# A Nanobody on a Cupin Domain: Chemistry Around a Loop Glutamate

One acidic residue gives this site its character. It is a glutamate in a loop of the target, a cupin domain-containing protein from Azovibrio restrictus, and three binder side chains converge on it. Cupins are compact β-barrel proteins, and here the acidic loop lies beside nonpolar strand surface.

Target sequence: MTAIIHFSTAQAEASLDHPRPERLLSAHNPARLTRNFYTHASGALSAGEWCCEPGRWRIAFAAGKAEYFHVLEGRLSIADESGLAVHFRAGEGGVIPAGFTGVFTVHEAVRKHYVVFELGDAQ

Starting nanobody: QVQLQESGGGLVQAGGSLRLSCAASGSTSGIYMMGWYRQAPGKQRELVAVIFMGIILYADSVKGRFTISRDNAKNTVYLQMDSLRPEDTAVYYCNAKTSGRPFGEYWGQGTQVTVSS

The predicted pose of the binder on its target:
Amino acid sequence: MTAIIHFSTAQAEASLDHPRPERLLSAHNPARLTRNFYTHASGALSAGEWCCEPGRWRIAFAAGKAEYFHVLEGRLSIADESGLAVHFRAGEGGVIPAGFTGVFTVHEAVRKHYVVFELGDAQ
Amino acid sequence: QVQLQESGGGLVQAGGSLRLSCAASGSTSGIYMMGWYRQAPGKQRELVAVIFMGIILYADSVKGRFTISRDNAKNTVYLQMDSLRPEDTAVYYCNAKTSGRPFGEYWGQGTQVTVSS
């Protein structure tokens, strides 16, 4: 049997990364910290928290990948290839759907919870 | 503008402890990251510990011995340094970063920590 995971009391090591240089659109390459609290045994579903410095980079989600997120602090926007941007701030959430291509912008340092669903190369 | 004031450095015997403090003043509402770096003579400044919006990261060399914490009411970050080694001898700098436009990065003047064998 497995136990319920509470993000405020759970233990997870923080990991640091940055957008890949070839995708970067801002002068500063923002630091991103992740604490991933759960990964399903299949690897297809993960959940945790993420924070990111101000910055801007291209994203492209594979056909098998989608992400739900909820912003706890700060401000971000996600624009599609037409340039239409949807903005999110504390208390707001959204979904980056499978196959989405566009631009992710962090306007003020952001902290969010996430759930990522990602099937392998099944598409 | 953010001003950072470090305190708590000094001379300590190996195996001992020190607690560093860094108080932030000025336009502090946009601070999203605070932490500590250190620089030994002839070496590059290196990360020791940071708090980034509540997420804590330590350098491998200090993990388990140093503890970073923050008192939001006082706009102060602390570094508790236990089990000190001569290799920890360095000038310790407080660092803070702010969101908004433009992005800002601020440094304290540094405080010397010397660990004698």

The glutamate is Glu53 of the target. In the starting binder, Tyr32 (CDR1) hydrogen-bonds to it, Lys97 (CDR3) forms a salt bridge with it, and Phe52 (CDR2) rests against it. The rest of CDR2 covers greasier ground: Met53 lies near the target's Ala109 and Val110, Ile55 near Leu33 and Cys51, and Leu57 near Leu16 and Leu33. Ser99 (CDR3) hydrogen-bonds to the backbone of Ala109, and the framework residue Lys63 pairs with Glu13. Binder numbering runs sequentially along the chain, not by an antibody scheme.

Structures and outcomes alike are computed, with each mutation judged on its modelled interface; nothing here is measured, and whether any design really binds is unknown. Each round mutates the best design so far, called the parent.

## Round 1: p.Met53Leu with p.Leu57Tyr

This CDR2 pair is predicted to bind more tightly than the starting design, and becomes the parent. Met53 touches the target's Cys51, Glu73, Ala109, Val110 and Arg111; Leu53 keeps the last three and adds a hydrogen bond from its own backbone to Arg111. Tyr57 still covers Leu16 and Leu33 and now reaches Ala14. The larger aromatic side chain probably helps cover this nonpolar patch, though the two mutations are not separated.

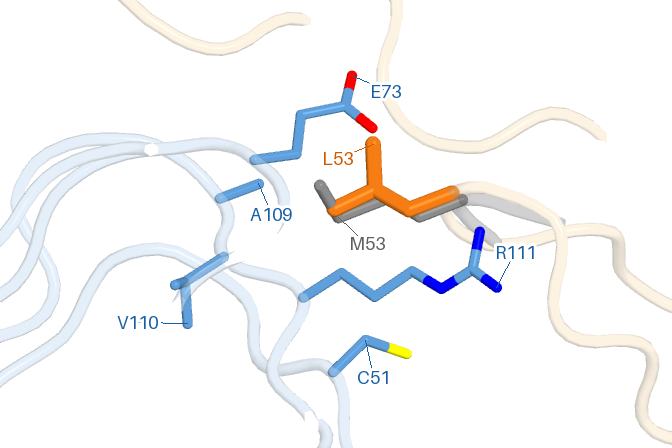
p.Met53Leu beside target residues Cys51, Glu73, Ala109, Val110 and Arg111, with the old side chain gray, the new one orange and the target blue. The close-ups each come from a single predicted structure, whose polar contacts are dashed; only those that persist from model to model count as bonds in the text.

## Round 2: p.Leu53Gln with p.Tyr57Val

Together these mutations are predicted to bind far more weakly, so the parent stays. Leu53 sits against the target's Ala109, Val110 and Arg111, and Tyr57 against Ala14, Leu16 and Leu33. With Gln53 and Val57 the model settles on no reliable arrangement, so there are no new contacts to interpret. One polar swap and one loss of bulk, both on nonpolar ground, may be too much at once.

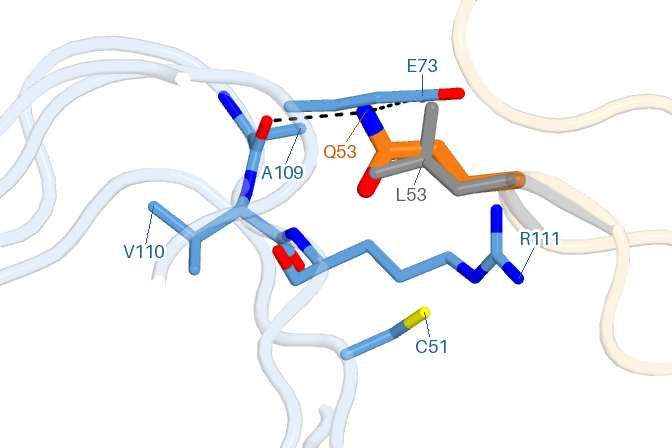
p.Leu53Gln beside target residues Cys51, Glu73, Ala109, Val110 and Arg111.

## Round 3: p.Tyr57Phe

Removing only the hydroxyl of Tyr57 is predicted to leave binding about the same, and the parent is kept. Phe57 holds the target's Ala14, Leu16 and Leu33 just as tyrosine does, and also touches Ser15. The aromatic ring therefore seems to matter more here than the hydroxyl.

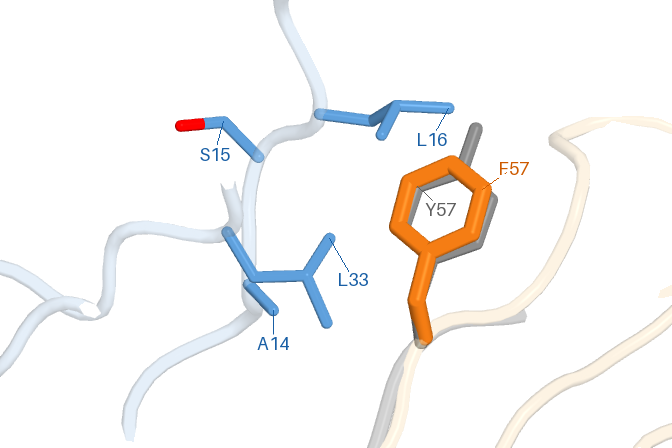
p.Tyr57Phe beside target residues Ala14, Ser15, Leu16 and Leu33.

## Round 4: p.Tyr32Ile with p.Arg101Pro

The pair is predicted to bind far more weakly and is dropped. In the parent, Tyr32 hydrogen-bonds to the target's Glu53 and also touches Pro54 and Ala109; Ile32 keeps only Ala109. Position 101, in CDR3, has no steady contact before or after. Phe103 moves against Glu53, but Ser99 loses its hydrogen bond to Ala109. Isoleucine cannot hydrogen-bond through its side chain, which likely contributes, though Pro101 could also disturb the loop.

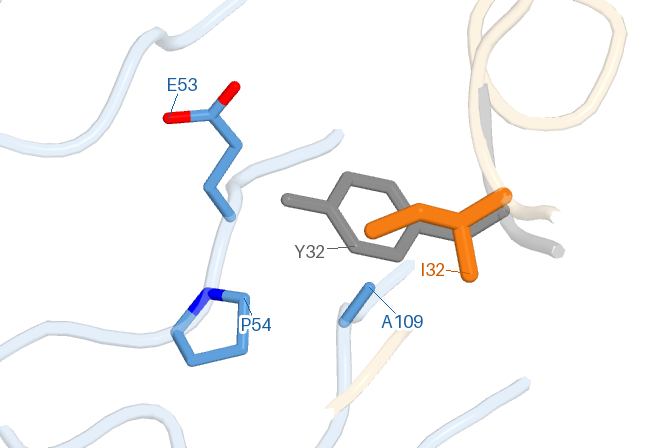
p.Tyr32Ile beside target residues Glu53, Pro54 and Ala109.

## Round 5: p.Tyr32Pro with p.Phe52Val

This combination is predicted to bind more weakly than the parent, which remains in place. Pro32, like Ile32, touches only the target's Ala109 and gives up the hydrogen bond to Glu53. Val52 keeps Leu33 and Cys51 but no longer reaches Cys52 or Glu53. Both replacements are smaller, and the lost contact around Glu53 is a reasonable explanation, with the blame unassigned.

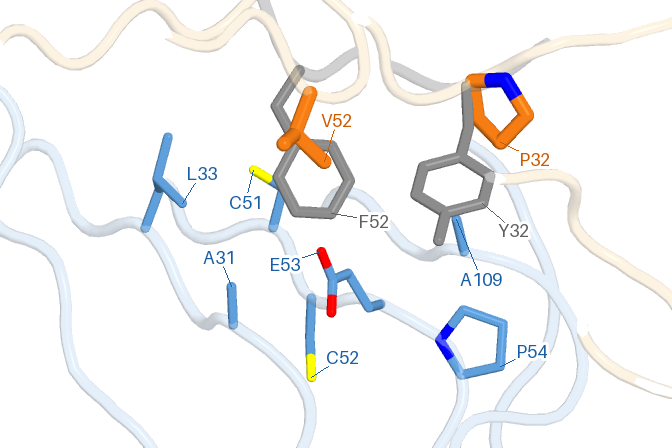
p.Tyr32Pro and p.Phe52Val beside target residues Ala31, Leu33, Cys51, Cys52, Glu53, Pro54 and Ala109.

## Round 6: p.Phe52Trp with p.Tyr57Met

These two are predicted to bind far more weakly, and the parent stands. Phe52 lies along the target's Leu33, Cys51, Cys52 and Glu53, while Tyr57 covers Ala14, Leu16 and Leu33. The mutant has no dependable predicted pose, so its contacts cannot say which change does the harm. Tryptophan's extra bulk at 52 is one possible cause.

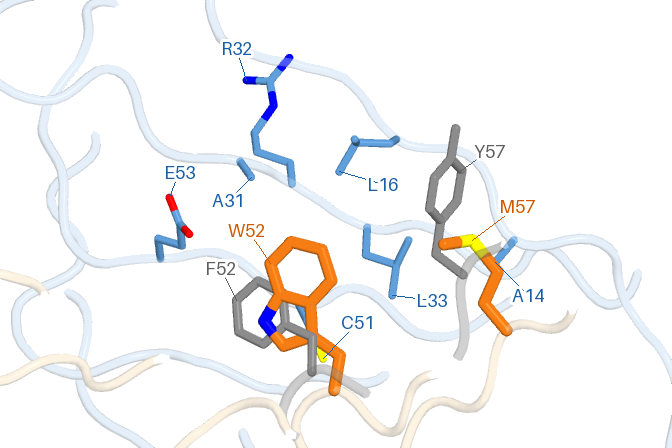
p.Phe52Trp and p.Tyr57Met beside target residues Ala14, Leu16, Ala31, Arg32, Leu33, Cys51 and Glu53.

## Round 7: p.Leu53Gln

Tested alone, this mutation is predicted to bind more weakly, and is not carried forward. Gln53 gains side-chain hydrogen bonds to the target's Glu73 and to the backbone of Ala109 and Arg111. In exchange, contact with Val110 goes, as do the backbone hydrogen bond from position 53 to Arg111 and Ser99's bond to Ala109. The new polar contacts apparently do not repay the loss of a nonpolar side chain.

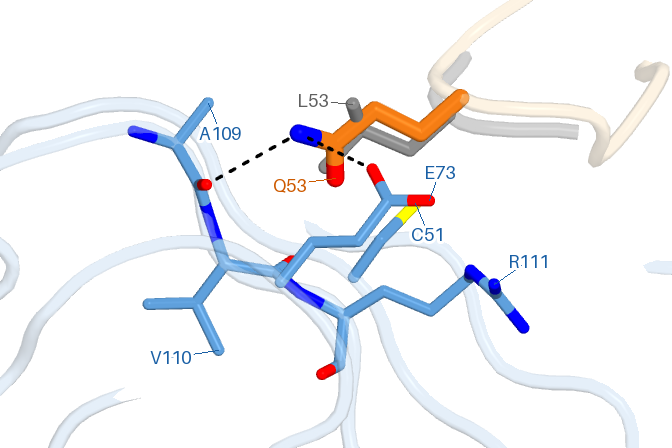
p.Leu53Gln, on its own, beside target residues Cys51, Glu73, Ala109, Val110 and Arg111.

## Round 8: p.Tyr57Asn with p.Ser99Arg

The double mutant is predicted to bind far more weakly; the parent is unchanged. Asn57 hydrogen-bonds to the backbone of the target's Ala14 but keeps only Leu33 of the nonpolar contacts. Arg99 loses Ser99's hydrogen bond to Ala109 and makes just a marginal contact with Glu73. A small polar side chain is a poor match for the leucines under position 57, but the two effects are not separated.

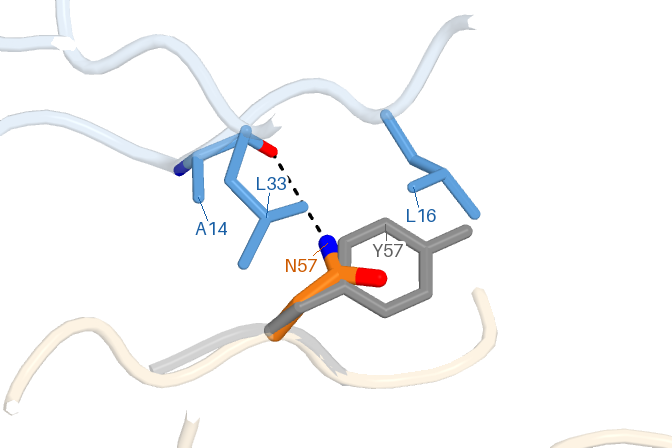
p.Tyr57Asn beside target residues Ala14, Leu16 and Leu33.

## Round 9: p.Leu53Gly with p.Tyr57Leu

Binding is predicted to be far weaker with this pair, so it goes no further. Gly53 has no side chain to offer and only grazes the target's Cys51 and Arg111. Leu57 keeps Ala14 and Leu16 but loses Leu33. Phe52 and Ile55 pick up one contact each, on Ala109 and Thr34. Lost nonpolar surface at two neighbouring positions is the likely reason.

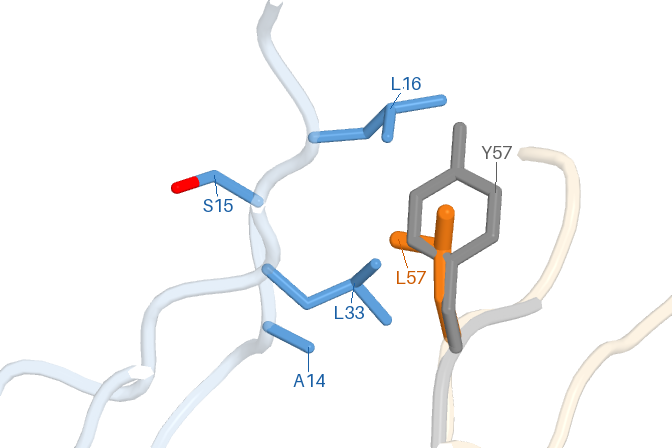
p.Tyr57Leu beside target residues Ala14, Ser15, Leu16 and Leu33.

## Round 10: p.Phe52Thr with p.Arg101Phe

This pair is predicted to bind more weakly, leaving the parent in place. Phe52 spans four target residues, whereas Thr52 touches only Cys51. Phe101 finds no steady partner, just as Arg101 does not. Met33's contact with Glu53 and Ser99's hydrogen bond to Ala109 also disappear. Threonine is probably too small and too polar to replace the phenylalanine.

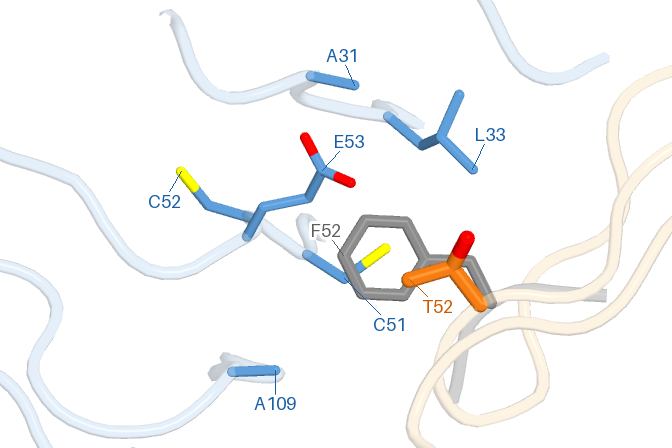
p.Phe52Thr beside target residues Ala31, Leu33, Cys51, Cys52, Glu53 and Ala109.

## Round 11: p.Phe52Tyr with p.Tyr57Trp

Two large aromatics together are predicted to bind far more weakly, and the parent holds. Yet both gain contacts: Tyr52 hydrogen-bonds to the backbone of the target's Ala31, Cys52 and Glu53, and Trp57 adds Ser15 to its patch. Against that, Met33 leaves Glu53 and Ser99 loses its bond to Ala109. These losses look too small to explain so large a drop.

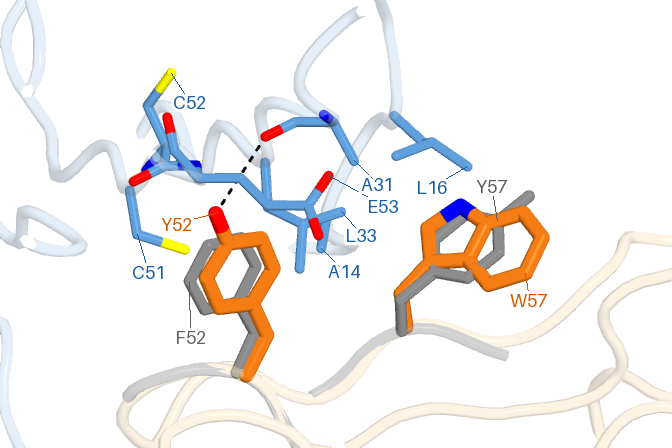
p.Phe52Tyr and p.Tyr57Trp beside target residues Ala14, Leu16, Ala31, Leu33, Cys51, Cys52 and Glu53.

## Round 12: p.Phe52Ile with p.Leu53Gln

Predicted binding is about the same as the parent's, so the parent is retained. Ile52 keeps the target's Leu33 and Cys51 but not Cys52 or Glu53. Gln53 hydrogen-bonds to the backbone of Ala109, and the bond from its own backbone to Arg111 survives, as it does not when Gln53 is introduced alone. That may soften the cost, though the contacts do not settle why this pair is tolerated.

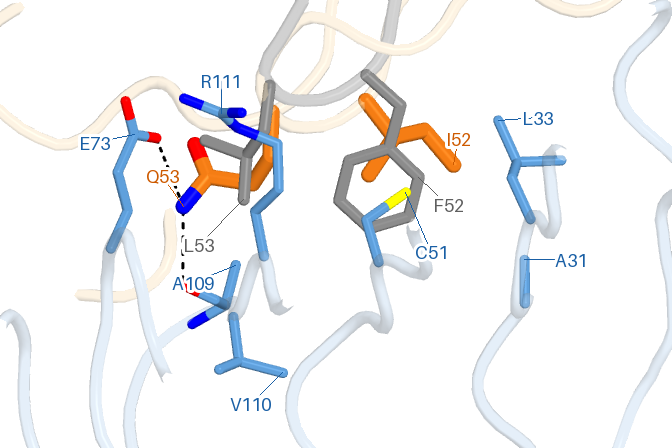
p.Phe52Ile and p.Leu53Gln beside target residues Ala31, Leu33, Cys51, Glu73, Ala109, Val110 and Arg111.

## Round 13: p.Lys97Arg

This single CDR3 mutation is predicted to bind more tightly, and becomes the new parent. Lys97 forms a salt bridge with the target's Glu53; Arg97 keeps it and also lies against the same residue. Positive charge is conserved, so the benefit probably comes from arginine's broader charged group.

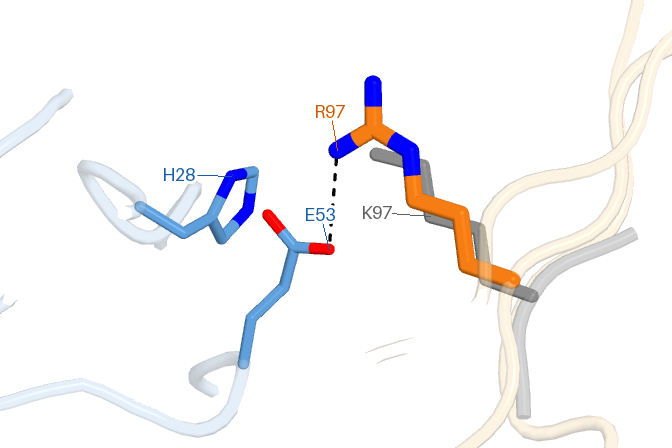
p.Lys97Arg beside target residues His28 and Glu53.

## Round 14: p.Tyr32Val with p.Arg97Glu

The pair is predicted to bind more weakly than the new parent, which stays. Val32 loses the hydrogen bond to the target's Glu53 and touches only Ala109. Glu97 replaces a salt bridge with a like charge close to Glu53. Repulsion between the two acids is the natural inference, alongside the missing tyrosine. Small gains by Phe52, Ser99 and Arg101 do not make up for it.

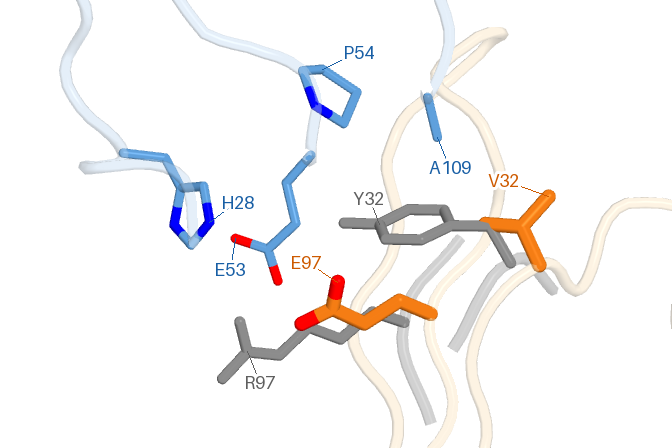
p.Tyr32Val and p.Arg97Glu beside target residues His28, Glu53, Pro54 and Ala109.

## Round 15: p.Phe52Tyr with p.Ser99His

These mutations are predicted to bind far more weakly and are set aside. Tyr52 keeps the phenylalanine's contacts, adds Ala109, and hydrogen-bonds to the backbone of the target's Cys52 and Glu53. His99 touches Glu108 and Ala109 but loses the hydrogen bond that Ser99 makes to Ala109's backbone. That loss may contribute, but the contacts do not account for the size of the fall.

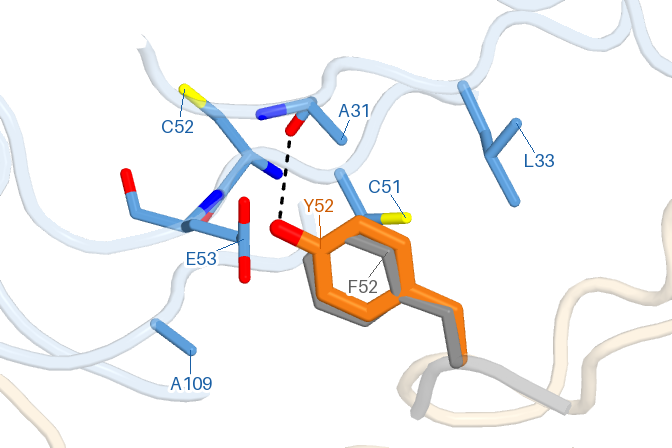
p.Phe52Tyr beside target residues Ala31, Leu33, Cys51, Cys52, Glu53 and Ala109.

## Round 16: p.Phe52Met with p.Ser99Asp

Together these are predicted to bind more tightly, and the pair becomes the parent. Met52 keeps the target's Leu33, Cys51, Cys52 and Glu53 and adds Ala31. Asp99 preserves the hydrogen bond to the backbone of Ala109 and gains contact with Pro54. A flexible nonpolar side chain seems to suit position 52, but the share owed to each mutation is unknown.

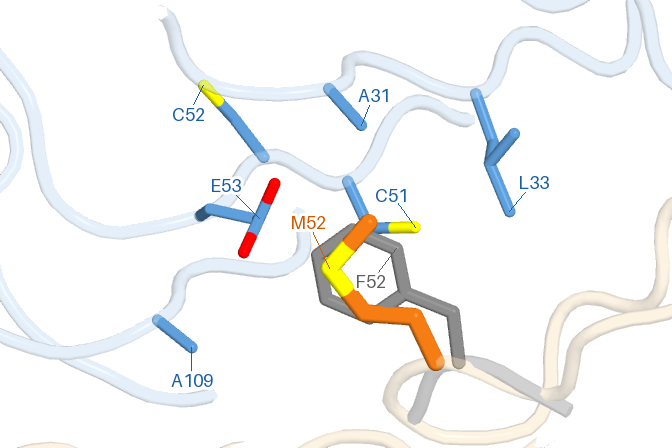
p.Phe52Met beside target residues Ala31, Leu33, Cys51, Cys52, Glu53 and Ala109.

## Round 17: p.Ile55Met

Predicted binding stays about the same, and the parent is not replaced. Ile55 touches the target's Leu33, Glu49, Trp50, Cys51 and Arg111. Met55 gives up Arg111 and gains Ala14, Thr34 and Arg35. Both side chains are nonpolar and of similar size, which fits the lack of change; the longer contact list brings no predicted benefit.

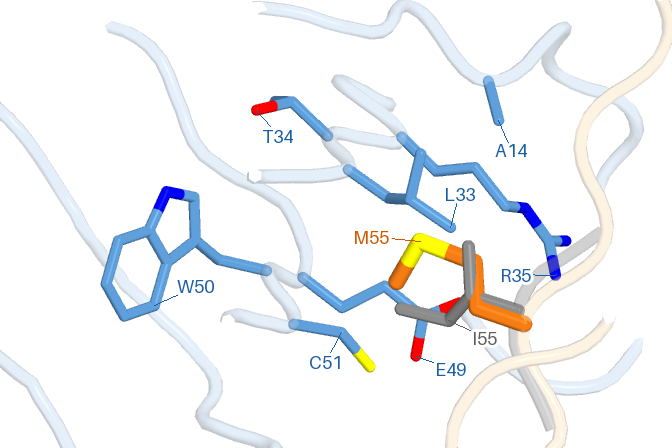
p.Ile55Met beside target residues Ala14, Leu33, Thr34, Arg35, Glu49, Trp50 and Cys51.

## Round 18: p.Tyr32Asp

This single mutation is predicted to bind far more weakly, and the parent remains. Tyr32 hydrogen-bonds to the target's Glu53 and rests on Pro54 and Ala109. With Asp32 no trustworthy pose emerges. Placing a negative charge where tyrosine meets a glutamate likely causes repulsion as well as losing the ring.

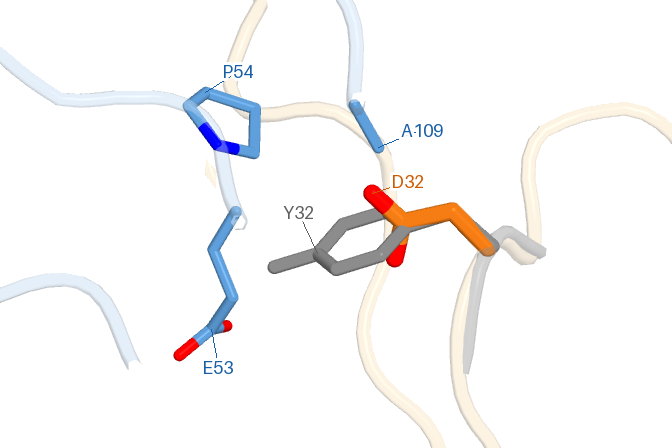
p.Tyr32Asp, laid onto the earlier design's pose, beside target residues Glu53, Pro54 and Ala109.

## The best design

The best design is the product of Round 16, carrying Met52, Leu53, Tyr57, Arg97 and Asp99. It is predicted to bind far more tightly than the starting nanobody, through a confidently modelled interface.

Final nanobody: QVQLQESGGGLVQAGGSLRLSCAASGSTSGIYMMGWYRQAPGKQRELVAVIMLGIIYYADSVKGRFTISRDNAKNTVYLQMDSLRPEDTAVYYCNARTDGRPFGEYWGQGTQVTVSS

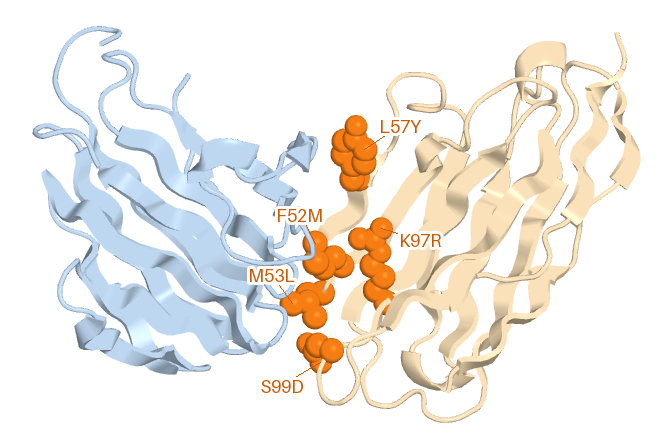
The whole final complex, target pale blue and binder pale orange, with the side chains that differ from the start as orange spheres.

## What this target wants from a binder

The predictions favor answering the target's Glu53 with a positive charge and a tyrosine. Arginine at 97 beats lysine in a clean comparison, while glutamate there fares worse alongside a second change. Tyr32 is best left alone: aspartate is very costly by itself, and isoleucine, proline and valine all lose the hydrogen bond in pairs that weaken predicted binding.

CDR2 needs nonpolar side chains. At 57, over Leu16 and Leu33, tyrosine and phenylalanine are equivalent; valine, methionine, leucine, asparagine and tryptophan all appear in much weaker pairs, so their own costs are unproven. At 53, leucine outdoes glutamine when tested alone, although glutamine is tolerated beside Ile52. At 52, methionine belongs to an improved pair, while tyrosine and tryptophan appear only in sharply weaker ones. At 55, isoleucine and methionine serve equally.

At 99, a small side chain that hydrogen-bonds to Ala109's backbone looks favorable: serine and aspartate do so, while arginine and histidine do not and sit in poor pairs. Lys63, paired with Glu13, is never varied and is sensibly kept. Above all, avoid negative charge facing Glu53, and do not count contacts as proof: several mutations here gain them and are still predicted to bind more weakly.